# Minibinder mutations against a DUF4625 domain

The target was a DUF4625 domain-containing protein from Chitinophagaceae.

Target sequence: MKRNLPVLALFIVLFSGCKKDHGEAPDTTPPVIMLISPSNNQGFALGQSISIVASISDQSKIEEIHLEIINATTGAFLIHEHYVPDSSIYKLASSYTAASAATYKIKVEADDAKGNSSETEVSVKVN

Starting binder sequence: DAEQESQRAMIEFFERVARELRSDMPEGELYERMADAVLDYLEENGELELYRNPEAMQELFREVIAELRANGGKLDPAEMIRKLRARQ

Predicted structure:
């Protein structure tokens, strides 16, 4: 175990020098999330399917995407979905049908491989 | 010149939307096709006007669907661009 640390430390120093060959600053641009549907404050009938569609892009690589659906009236977490696109673009297309009349929050979060994050949230009313 | 390229890209985006979306499509399919158009736009043009106010774009997408259905599939790309820019 301890014998690997000296080799790893030397390796890190050499790689740090290689980054300067390009002379570019690190990418700090977070992912772009364009939530196409639903719209904030959109109304739905009980039992109606809610289409959740987003276009997500990043100048580097999207590492993780999280979709959360929360009953904002009760605070209950209903959905937590996780995607690992391993790409610079991703189309999120999911659906949800609410069993109860309530206000719901729909959150989409994206993290890139450079440690930048973006988040968008809308509220919808069912019934 | 950069302004001209941005204007052309925005016109092409909304002209694509007007051409590809049909008034008889299910709502979910309309949203997915819009998402595809947005991804192609972002890949080709990078950080452009579509990013500046995501809420404005979201509201505009709802208006596009409503207008598509009210006008029998006819959209005015120039009007959509003006509405988007007025919300930026």
């Amino acid at each position: 175990m301890k014998r690997n640390l000296p080799v790893l430390a030397l390796f890190i120093v050499l790689f740090s020098g290689c980054k300067k060959d390009h002379g570019e600053a690190p990418d700090t641009t977070p992912p772009v999330i364009m939530l196409i549907s639903p719209s904030n404050n959109q109304g739905f009938a009980l039992g109606q399917s809610i289409s959740i569609v987003a276009s997500i892009s990043d100048q580097s690589k999207i590492e993780e995407i999280h979709l959360e659906i929360i009953n904002a009236t009760t605070g209950a977490f209903l959905i937590h979905e996780h995607y690992v696109p391993d790409s610079s673009i991703y189309k999120l297309a999911s659906s949800y049908t609410a069993a109860s009349a309530a206000t719901y929050k729909i959150k989409v979060e994206a993290d890139d491989a450079k440690g930048n994050s973006s988040e968008t949230e809308v509220s919808v009313k069912v019934n | 010149d950069a302004e001209q390229e941005s204007q052309r890209a925005m016109i092409e985006f909304f002209e694509r939307v007007a051409r590809e979306l049909r008034s008889d499509m299910p709502e979910g399919e309309l949203y997915e096709r819009m998402a595809d158009a947005v991804l192609d736009y972002l890949e080709e043009n990078g950080e452009l006007e579509l990013y500046r106010n995501p809420e404005a774009m979201q509201e505009l997408f709802r208006e596009v669907i409503a207008e598509l259905r009210a006008n029998g599939g006819k959209l005015d790309p120039a009007e959509m661009i003006r509405k988007l820019r007025a919300r930026q």

All structures and changes in binding described here came from computation, not from measurement.

## 1. I65V

The mutation I65V, in helix 3 of the binder, raised predicted affinity, and the mutant replaced the starting design as the incumbent. Neither isoleucine nor the smaller valine made steady contact with the target, and binder Q58 lost a hydrogen bond to the backbone of target P38. The contacts did not explain the gain.

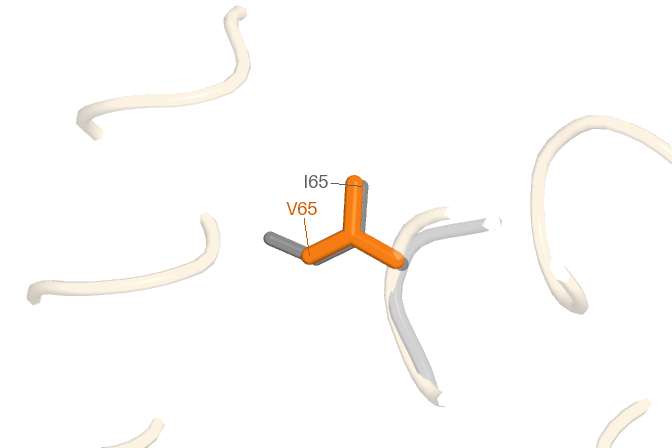
I65V, with no target residue near enough to draw; close-ups show old side chains in gray, new ones in orange and target residues in blue. In every panel, a dashed line is a polar contact in that particular model; the discussion ignores those that don't recur across predictions.

## 2. P54Q

P54Q, also in helix 3, ranked far below the incumbent. Proline had no steady partner, whereas glutamine lay against target M34. However, the pose shifted, and binder V38, Q58 and R62 lost their contacts with target M34, S39 and Q42, respectively. In this background, the one new contact apparently could not offset the wider rearrangement.

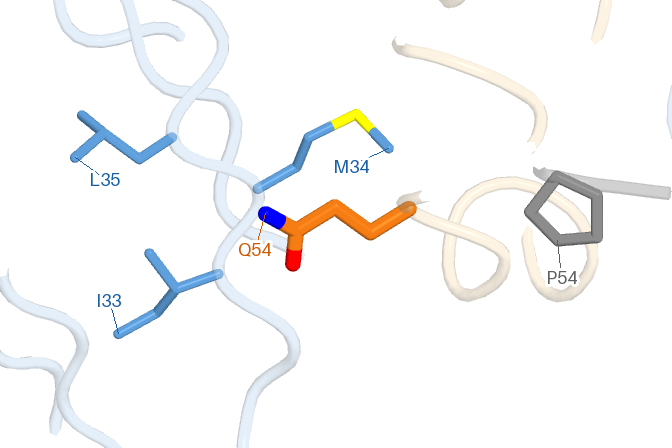
P54Q beside target I33, M34 and L35, with the old binder overlaid on the new pose.

## 3. L42Y/E47D/P54Q

The calculation favored L42Y/E47D/P54Q, which became the incumbent. In helix 2, L42 had only grazed target S57, while the larger tyrosine packed against both S57 and I89. Shortening loop residue E47 to aspartate removed a faint contact with target V32, and Q54 again met target M34.

The tyrosine's broader surface may have helped, but neither L42Y nor E47D was tested alone. Since P54Q by itself had been strongly disfavored, its effect may have depended on the accompanying mutations.

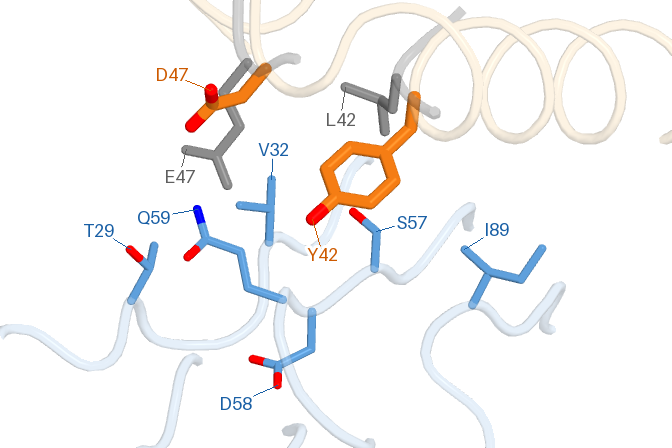
L42Y and E47D near target V32, S57, D58, Q59 and I89.

## 4. Q58F

Q58F was predicted to bind more weakly and was dropped. In the incumbent, this helix 3 glutamine once more hydrogen-bonded to the backbone of target P38, and it rested against S39. Phenylalanine, which has no polar group to offer, contacted target M34 and L35 instead. The exposed backbone of the target loop seemed better served by an amide than by an aromatic ring.

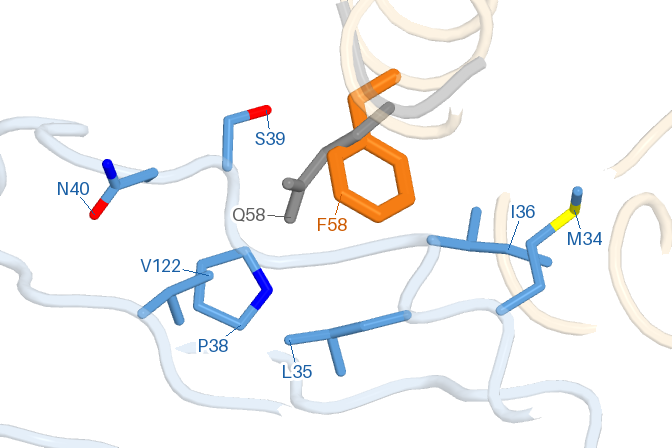
Q58F among target M34, L35, P38, S39 and N40.

## 5. E32V/D36G/Y42F

Predicted affinity fell sharply with E32V/D36G/Y42F, all in helix 2, and the incumbent stood. Binder E32 and D36 had each formed a salt bridge with target K91. V32 packed on target V53 and K91 but could not pair with the charge, and G36 hardly reached the lysine. Without the tyrosine hydroxyl, F42 lost target I89 and only brushed S57.

Removing both acids from around K91 was a plausible cause, and glycine can also destabilize a helix, but the three effects could not be separated.

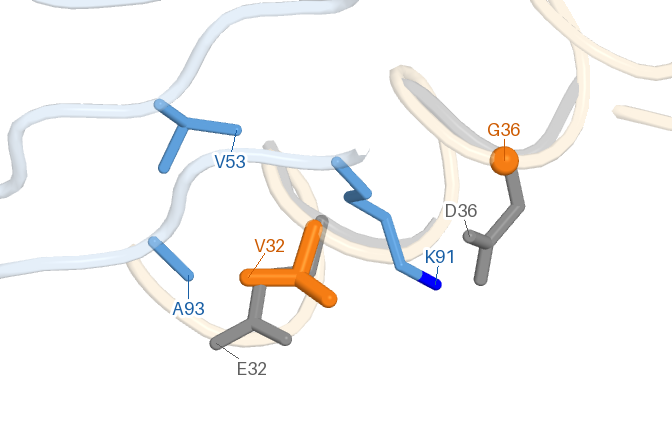
E32V and D36G facing target V53, K91 and A93.

## 6. E27I/Q58H/F61I

E27I/Q58H/F61I underperformed in silico and was set aside. In helix 2, I27 gave up the glutamate's marginal contact with target Q42. In helix 3, H58 traded the glutamine's contacts with target P38 and S39 for packing on M34. Binder F61 had covered target M34 and I36, but isoleucine reached only I36, which the binder's own M34 now also touched. The lost loop contacts and the smaller hydrophobic cover could both have contributed.

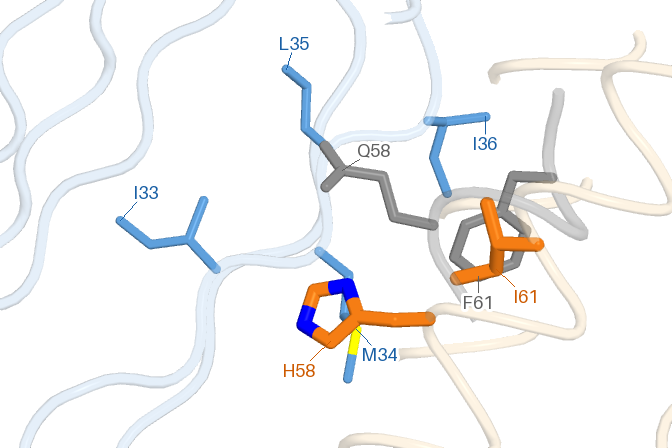
Q58H and F61I beside target I33, M34, L35 and I36, with the old binder overlaid on the new pose.

## 7. R62L

R62L, in helix 3, left predicted affinity about level, so the incumbent stayed. Leucine packed against target S39 as arginine had done, suggesting that this contact did not need a positive charge.

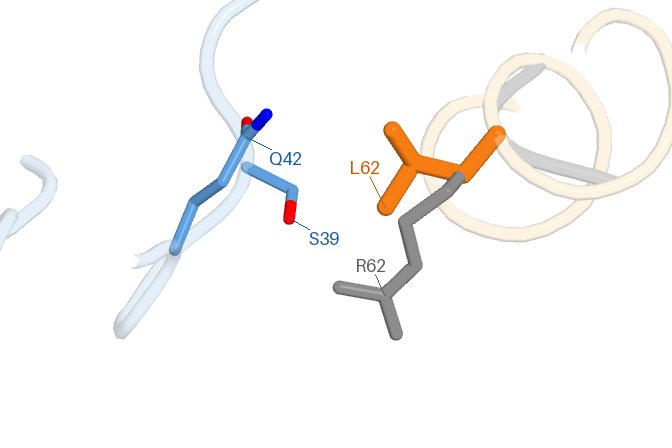
R62L near target S39 and Q42, with the old binder overlaid on the new pose.

## 8. D36N

The helix 2 mutant D36N ranked about even with the incumbent and was not adopted. Asparagine, similar in size to aspartate but neutral, lost the salt bridge and most of the contact with target K91. That bridge therefore appeared dispensable, at least while binder E32 remained to pair with the lysine.

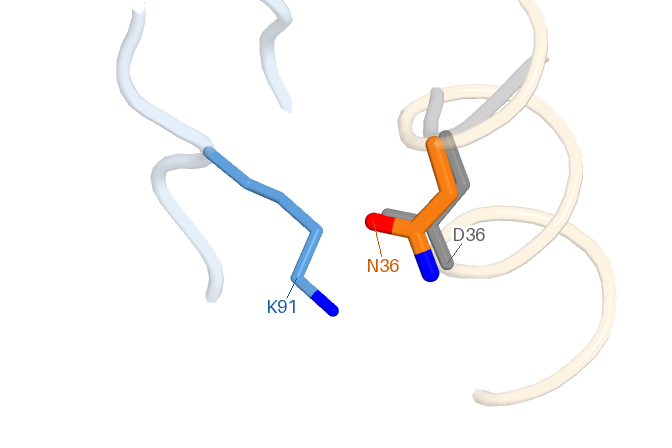
D36N opposite target K91.

## 9. R62S

R62S made no clear difference in the calculation, and the incumbent was retained. The short serine scarcely touched target S39, where arginine had packed. Elsewhere, binder M34 gained a contact with target I36, and binder F61 with target L35. Taken with R62L, this suggested that position 62 required neither length nor charge.

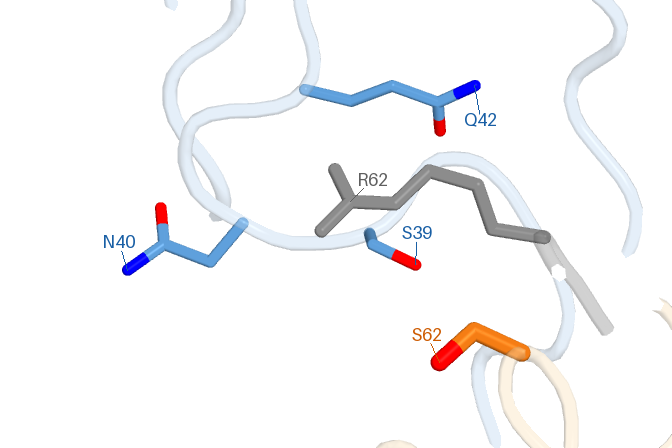
R62S near target S39, N40 and Q42.

## 10. L39F/Q58M/R62K

L39F/Q58M/R62K was heavily disfavored by the calculation and was discarded. In the incumbent, L39 of helix 2 sat against target S55, I89 and K91, while Q58 and R62 met the target loop at P38 and S39. The mutant could not be placed on the target with confidence, so its contacts were unknown.

Phenylalanine may have crowded the leucine's site, and methionine lacked the glutamine's hydrogen-bonding amide. R62K seemed the least likely cause, given the tolerance already seen there.

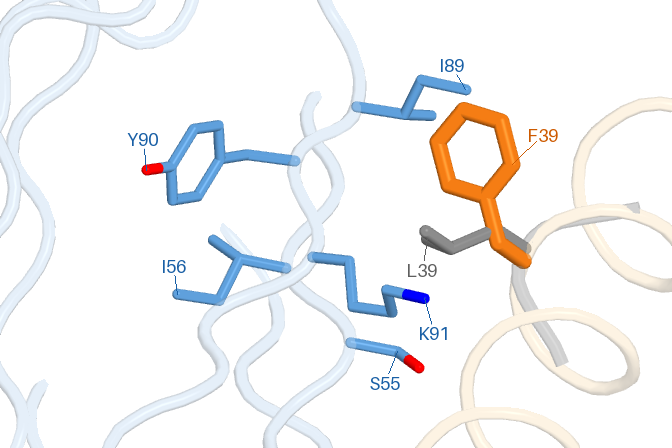
L39F by target S55, I89, Y90 and K91, with the mutant overlaid on the earlier design's pose.

## 11. L39Y

With L39Y alone, predicted affinity dropped steeply, and the incumbent held. The leucine's fit among target S55, I89 and K91 gave way to a complex with no reliable pose. One aromatic substitution here was thus enough to upset the prediction, probably because a large, rigid ring did not fit between the helix and the target's strands.

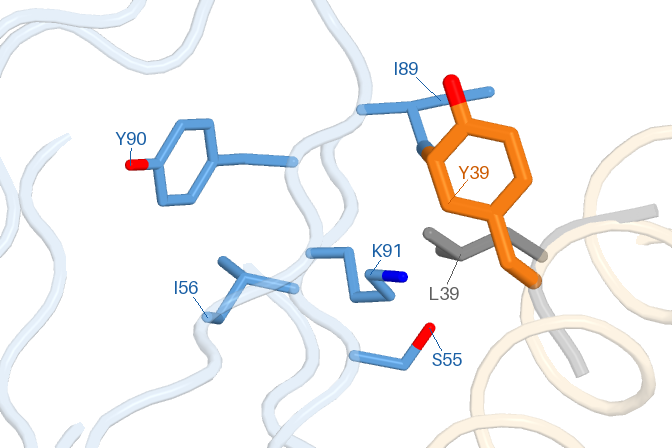
L39Y by target S55, I56, I89, Y90 and K91.

## 12. M57F

M57F, in helix 3, ranked lower and was not kept. Both side chains packed on target M34. The mutant even added a contact between binder M34 and target I36, and a hydrogen bond from binder Q54 to the backbone of target I33. These gains left the decline unexplained, although flexible methionine may have fitted more comfortably than a ring.

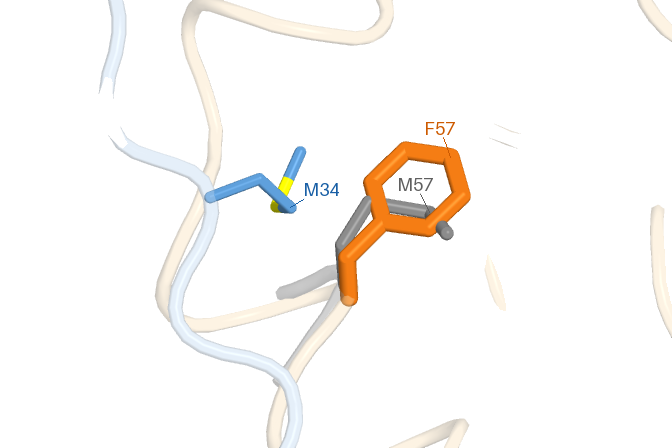
M57F against target M34.

## 13. L48E

L48E outperformed the incumbent in silico and took its place. This binder loop position had no steady target contact as either leucine or glutamate. Elsewhere, binder A35 gained packing on target I36, and binder Q54 hydrogen-bonded to the backbone of target I33. The benefit was presumably indirect, perhaps through the loop's conformation. The hydrogen bond was not a sufficient explanation, since M57F had formed it too.

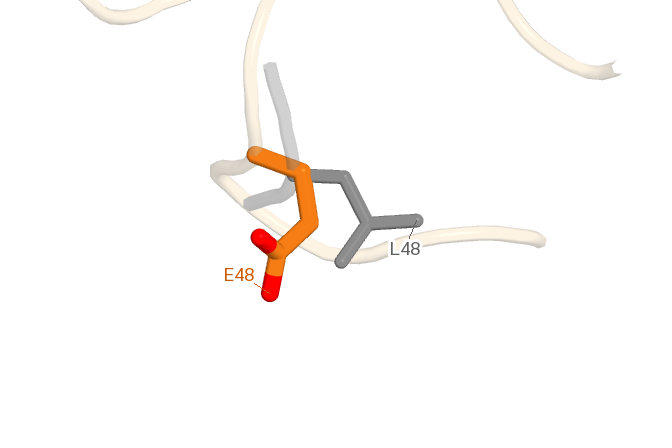
L48E, with no target residue near enough to draw.

## 14. D47R

The calculation disfavored D47R, in the same loop, and the incumbent remained. Aspartate by now rested against target V32. Arginine preserved that contact and added a hydrogen bond to the backbone of target S57, so the contacts did not account for the loss. The charge reversal or the cost of ordering a long side chain may have outweighed the new bond.

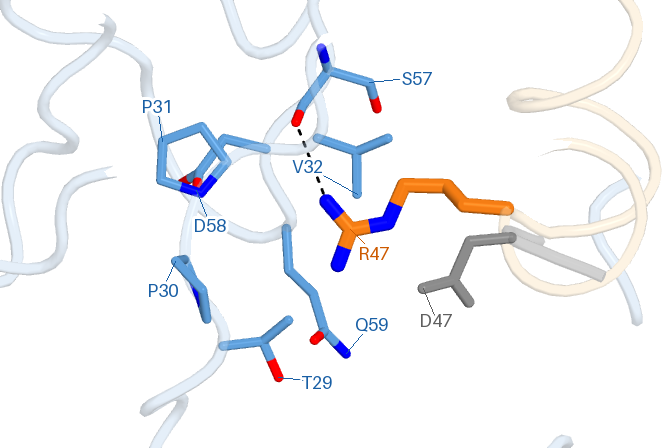
D47R near target T29, V32, S57, D58 and Q59.

## 15. F61I

F61I, this time on its own, lowered predicted affinity and was rejected. Phenylalanine had spanned target M34 and I36, whereas isoleucine again reached only I36. Binder E32 lost its packing on target K91, and the two contacts gained with L48E disappeared. New contacts from binder Y42 to target I89 and the D58 backbone, and from binder Q54 to target V32, evidently did not compensate. The broad ring seemed necessary to cover both hydrophobic side chains.

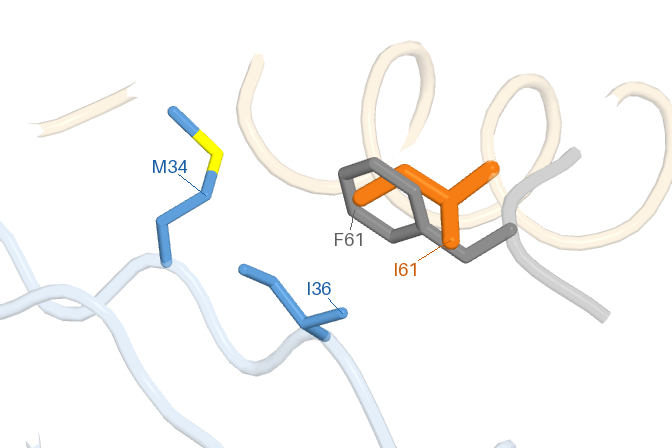
F61I over target M34 and I36.

## 16. F61H

F61H was also predicted to bind more weakly, leaving the incumbent in place. Histidine kept target I36 but lost M34, and the pose moved. Binder Y51 came off target M34, and the contacts gained with L48E vanished again, while binder M34, Y42 and D47 picked up target I36, I89 and Q59, respectively. A smaller, more polar ring was apparently no substitute for phenylalanine on this nonpolar patch.

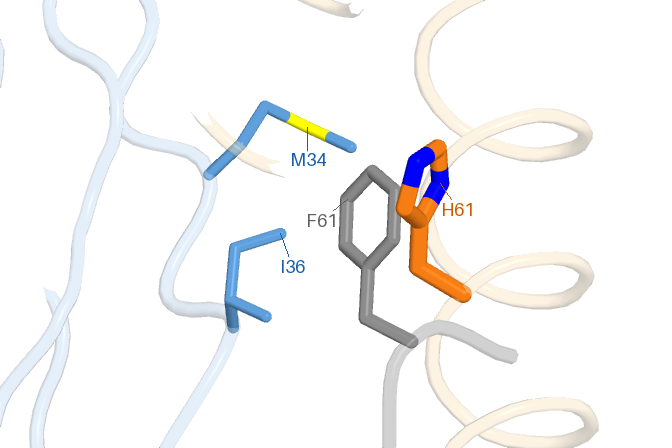
F61H over target M34 and I36, with the old binder overlaid on the new pose.

## 17. E32K

Predicted affinity fell with E32K, which was not carried forward. The helix 2 glutamate had packed on target V53, K91 and A93 and formed a salt bridge with K91. Lysine retained only A93, and the A35 and Q54 contacts gained with L48E were lost. Placing a positive charge beside target K91 probably replaced attraction with repulsion.

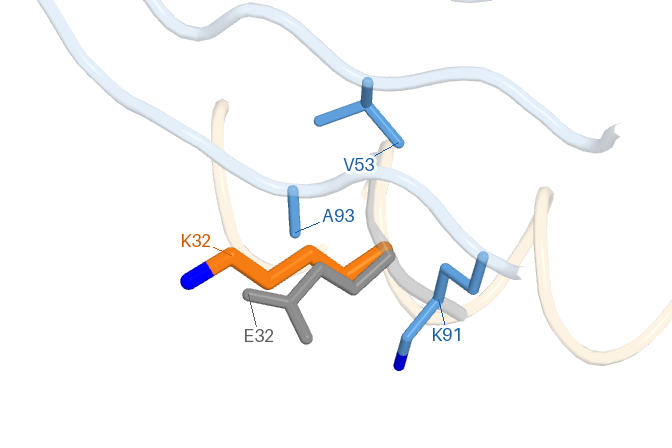
E32K facing target V53, K91 and A93.

## 18. L39F/Y51M/M57L

L39F/Y51M/M57L ranked far lower, and the incumbent was unchanged. F39 held on to target I89 but exchanged S55 and K91 for S57. In the loop, M51 kept the tyrosine's contact with target M34 but lost V32, and in helix 3, L57 barely reached target M34. Binder D36, V38 and E43 also lost their packing on target K91, S55 and I89, respectively.

The loosening along helix 2 fitted the idea that position 39 had little room for a ring, though the other two mutations may have shared in the cost.

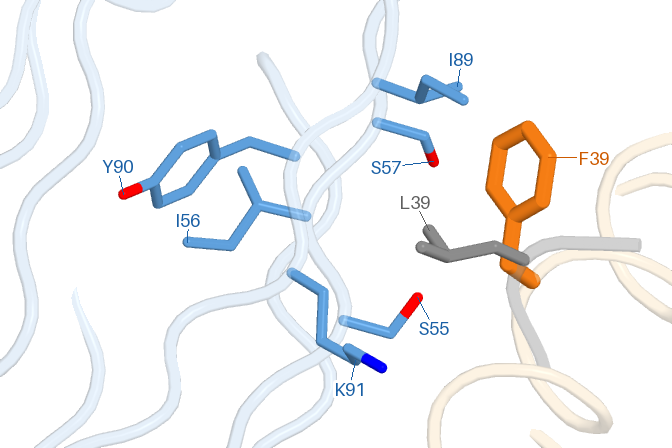
L39F among target S55, S57, I89, Y90 and K91.

## 19. Y31W/E32S/L39Q

Y31W/E32S/L39Q, all in helix 2, badly underperformed in silico and was dropped. W31 kept the tyrosine's partners, target I36, S37 and V53. S32 hydrogen-bonded to target K91 but lacked the glutamate's salt bridge and packing. Q39 touched target I89 and hydrogen-bonded to the Y90 backbone, but left S55 and K91.

Binder M34 gained target I36, while binder A35 lost both that residue and its backbone hydrogen bond to target S55, and binder D36 no longer packed on target K91. The new polar contacts seemed a poor trade for close packing, although no mutation was isolated.

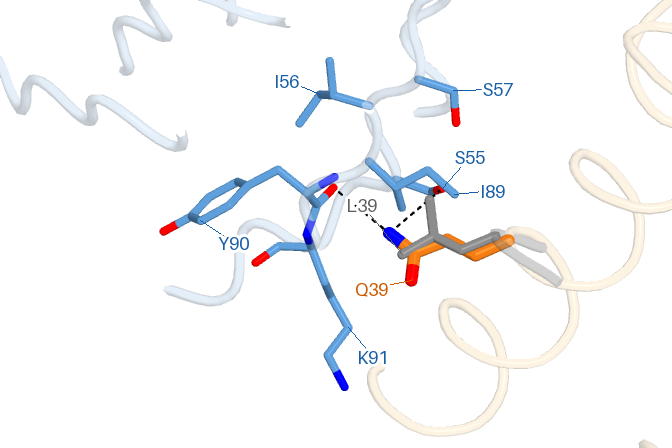
L39Q among target S55, S57, I89, Y90 and K91.

## The final design and what the target favored

The best design was mutant 13, carrying L42Y/E47D/L48E/P54Q/I65V. It ranked far above the starting design, and its interface was predicted with confidence.

Final binder sequence: DAEQESQRAMIEFFERVARELRSDMPEGELYERMADAVLDYYEENGDEELYRNQEAMQELFREVVAELRANGGKLDPAEMIRKLRARQ

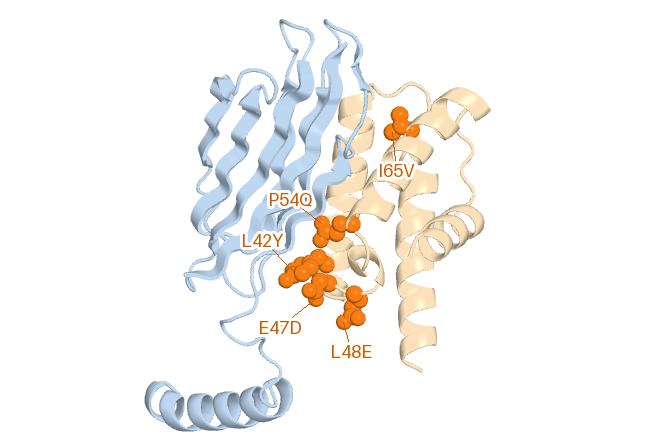
The final complex, with the target in pale blue, the binder in pale orange and side chains that differ from the start as orange spheres.

Along helix 2, the predictions favored leucine at binder position 39, fitted among target S55, I89 and K91, and glutamate at 32, paired with target K91. The second acid, D36, could become asparagine without clear cost. Binder Y31, A35, V38 and E43 completed this face, with A35 making a backbone hydrogen bond to target S55, but none was varied alone. Y42, against target S57, arrived only as part of a combination.

Around target M34 and I36, the predictions favored a broad hydrophobic ring at binder position 61 and methionine over phenylalanine at 57, with binder Y51 extending the cover to target V32. Glutamine was preferred at 58, beside target L35 and S39, although its hydrogen bond to P38 was absent from the final model. Binder Q54 bonded to the backbone of target I33 but had been strongly disfavored when introduced alone. Position 62 was tolerant, and E48 and V65 helped without steadily touching the target.

The calculations argued most strongly against an aromatic residue at binder position 39, and every mutant that replaced that leucine ranked far lower. They also disfavored positive charge at 32 or 47, smaller or more polar side chains at 61, and phenylalanine at 57 or 58.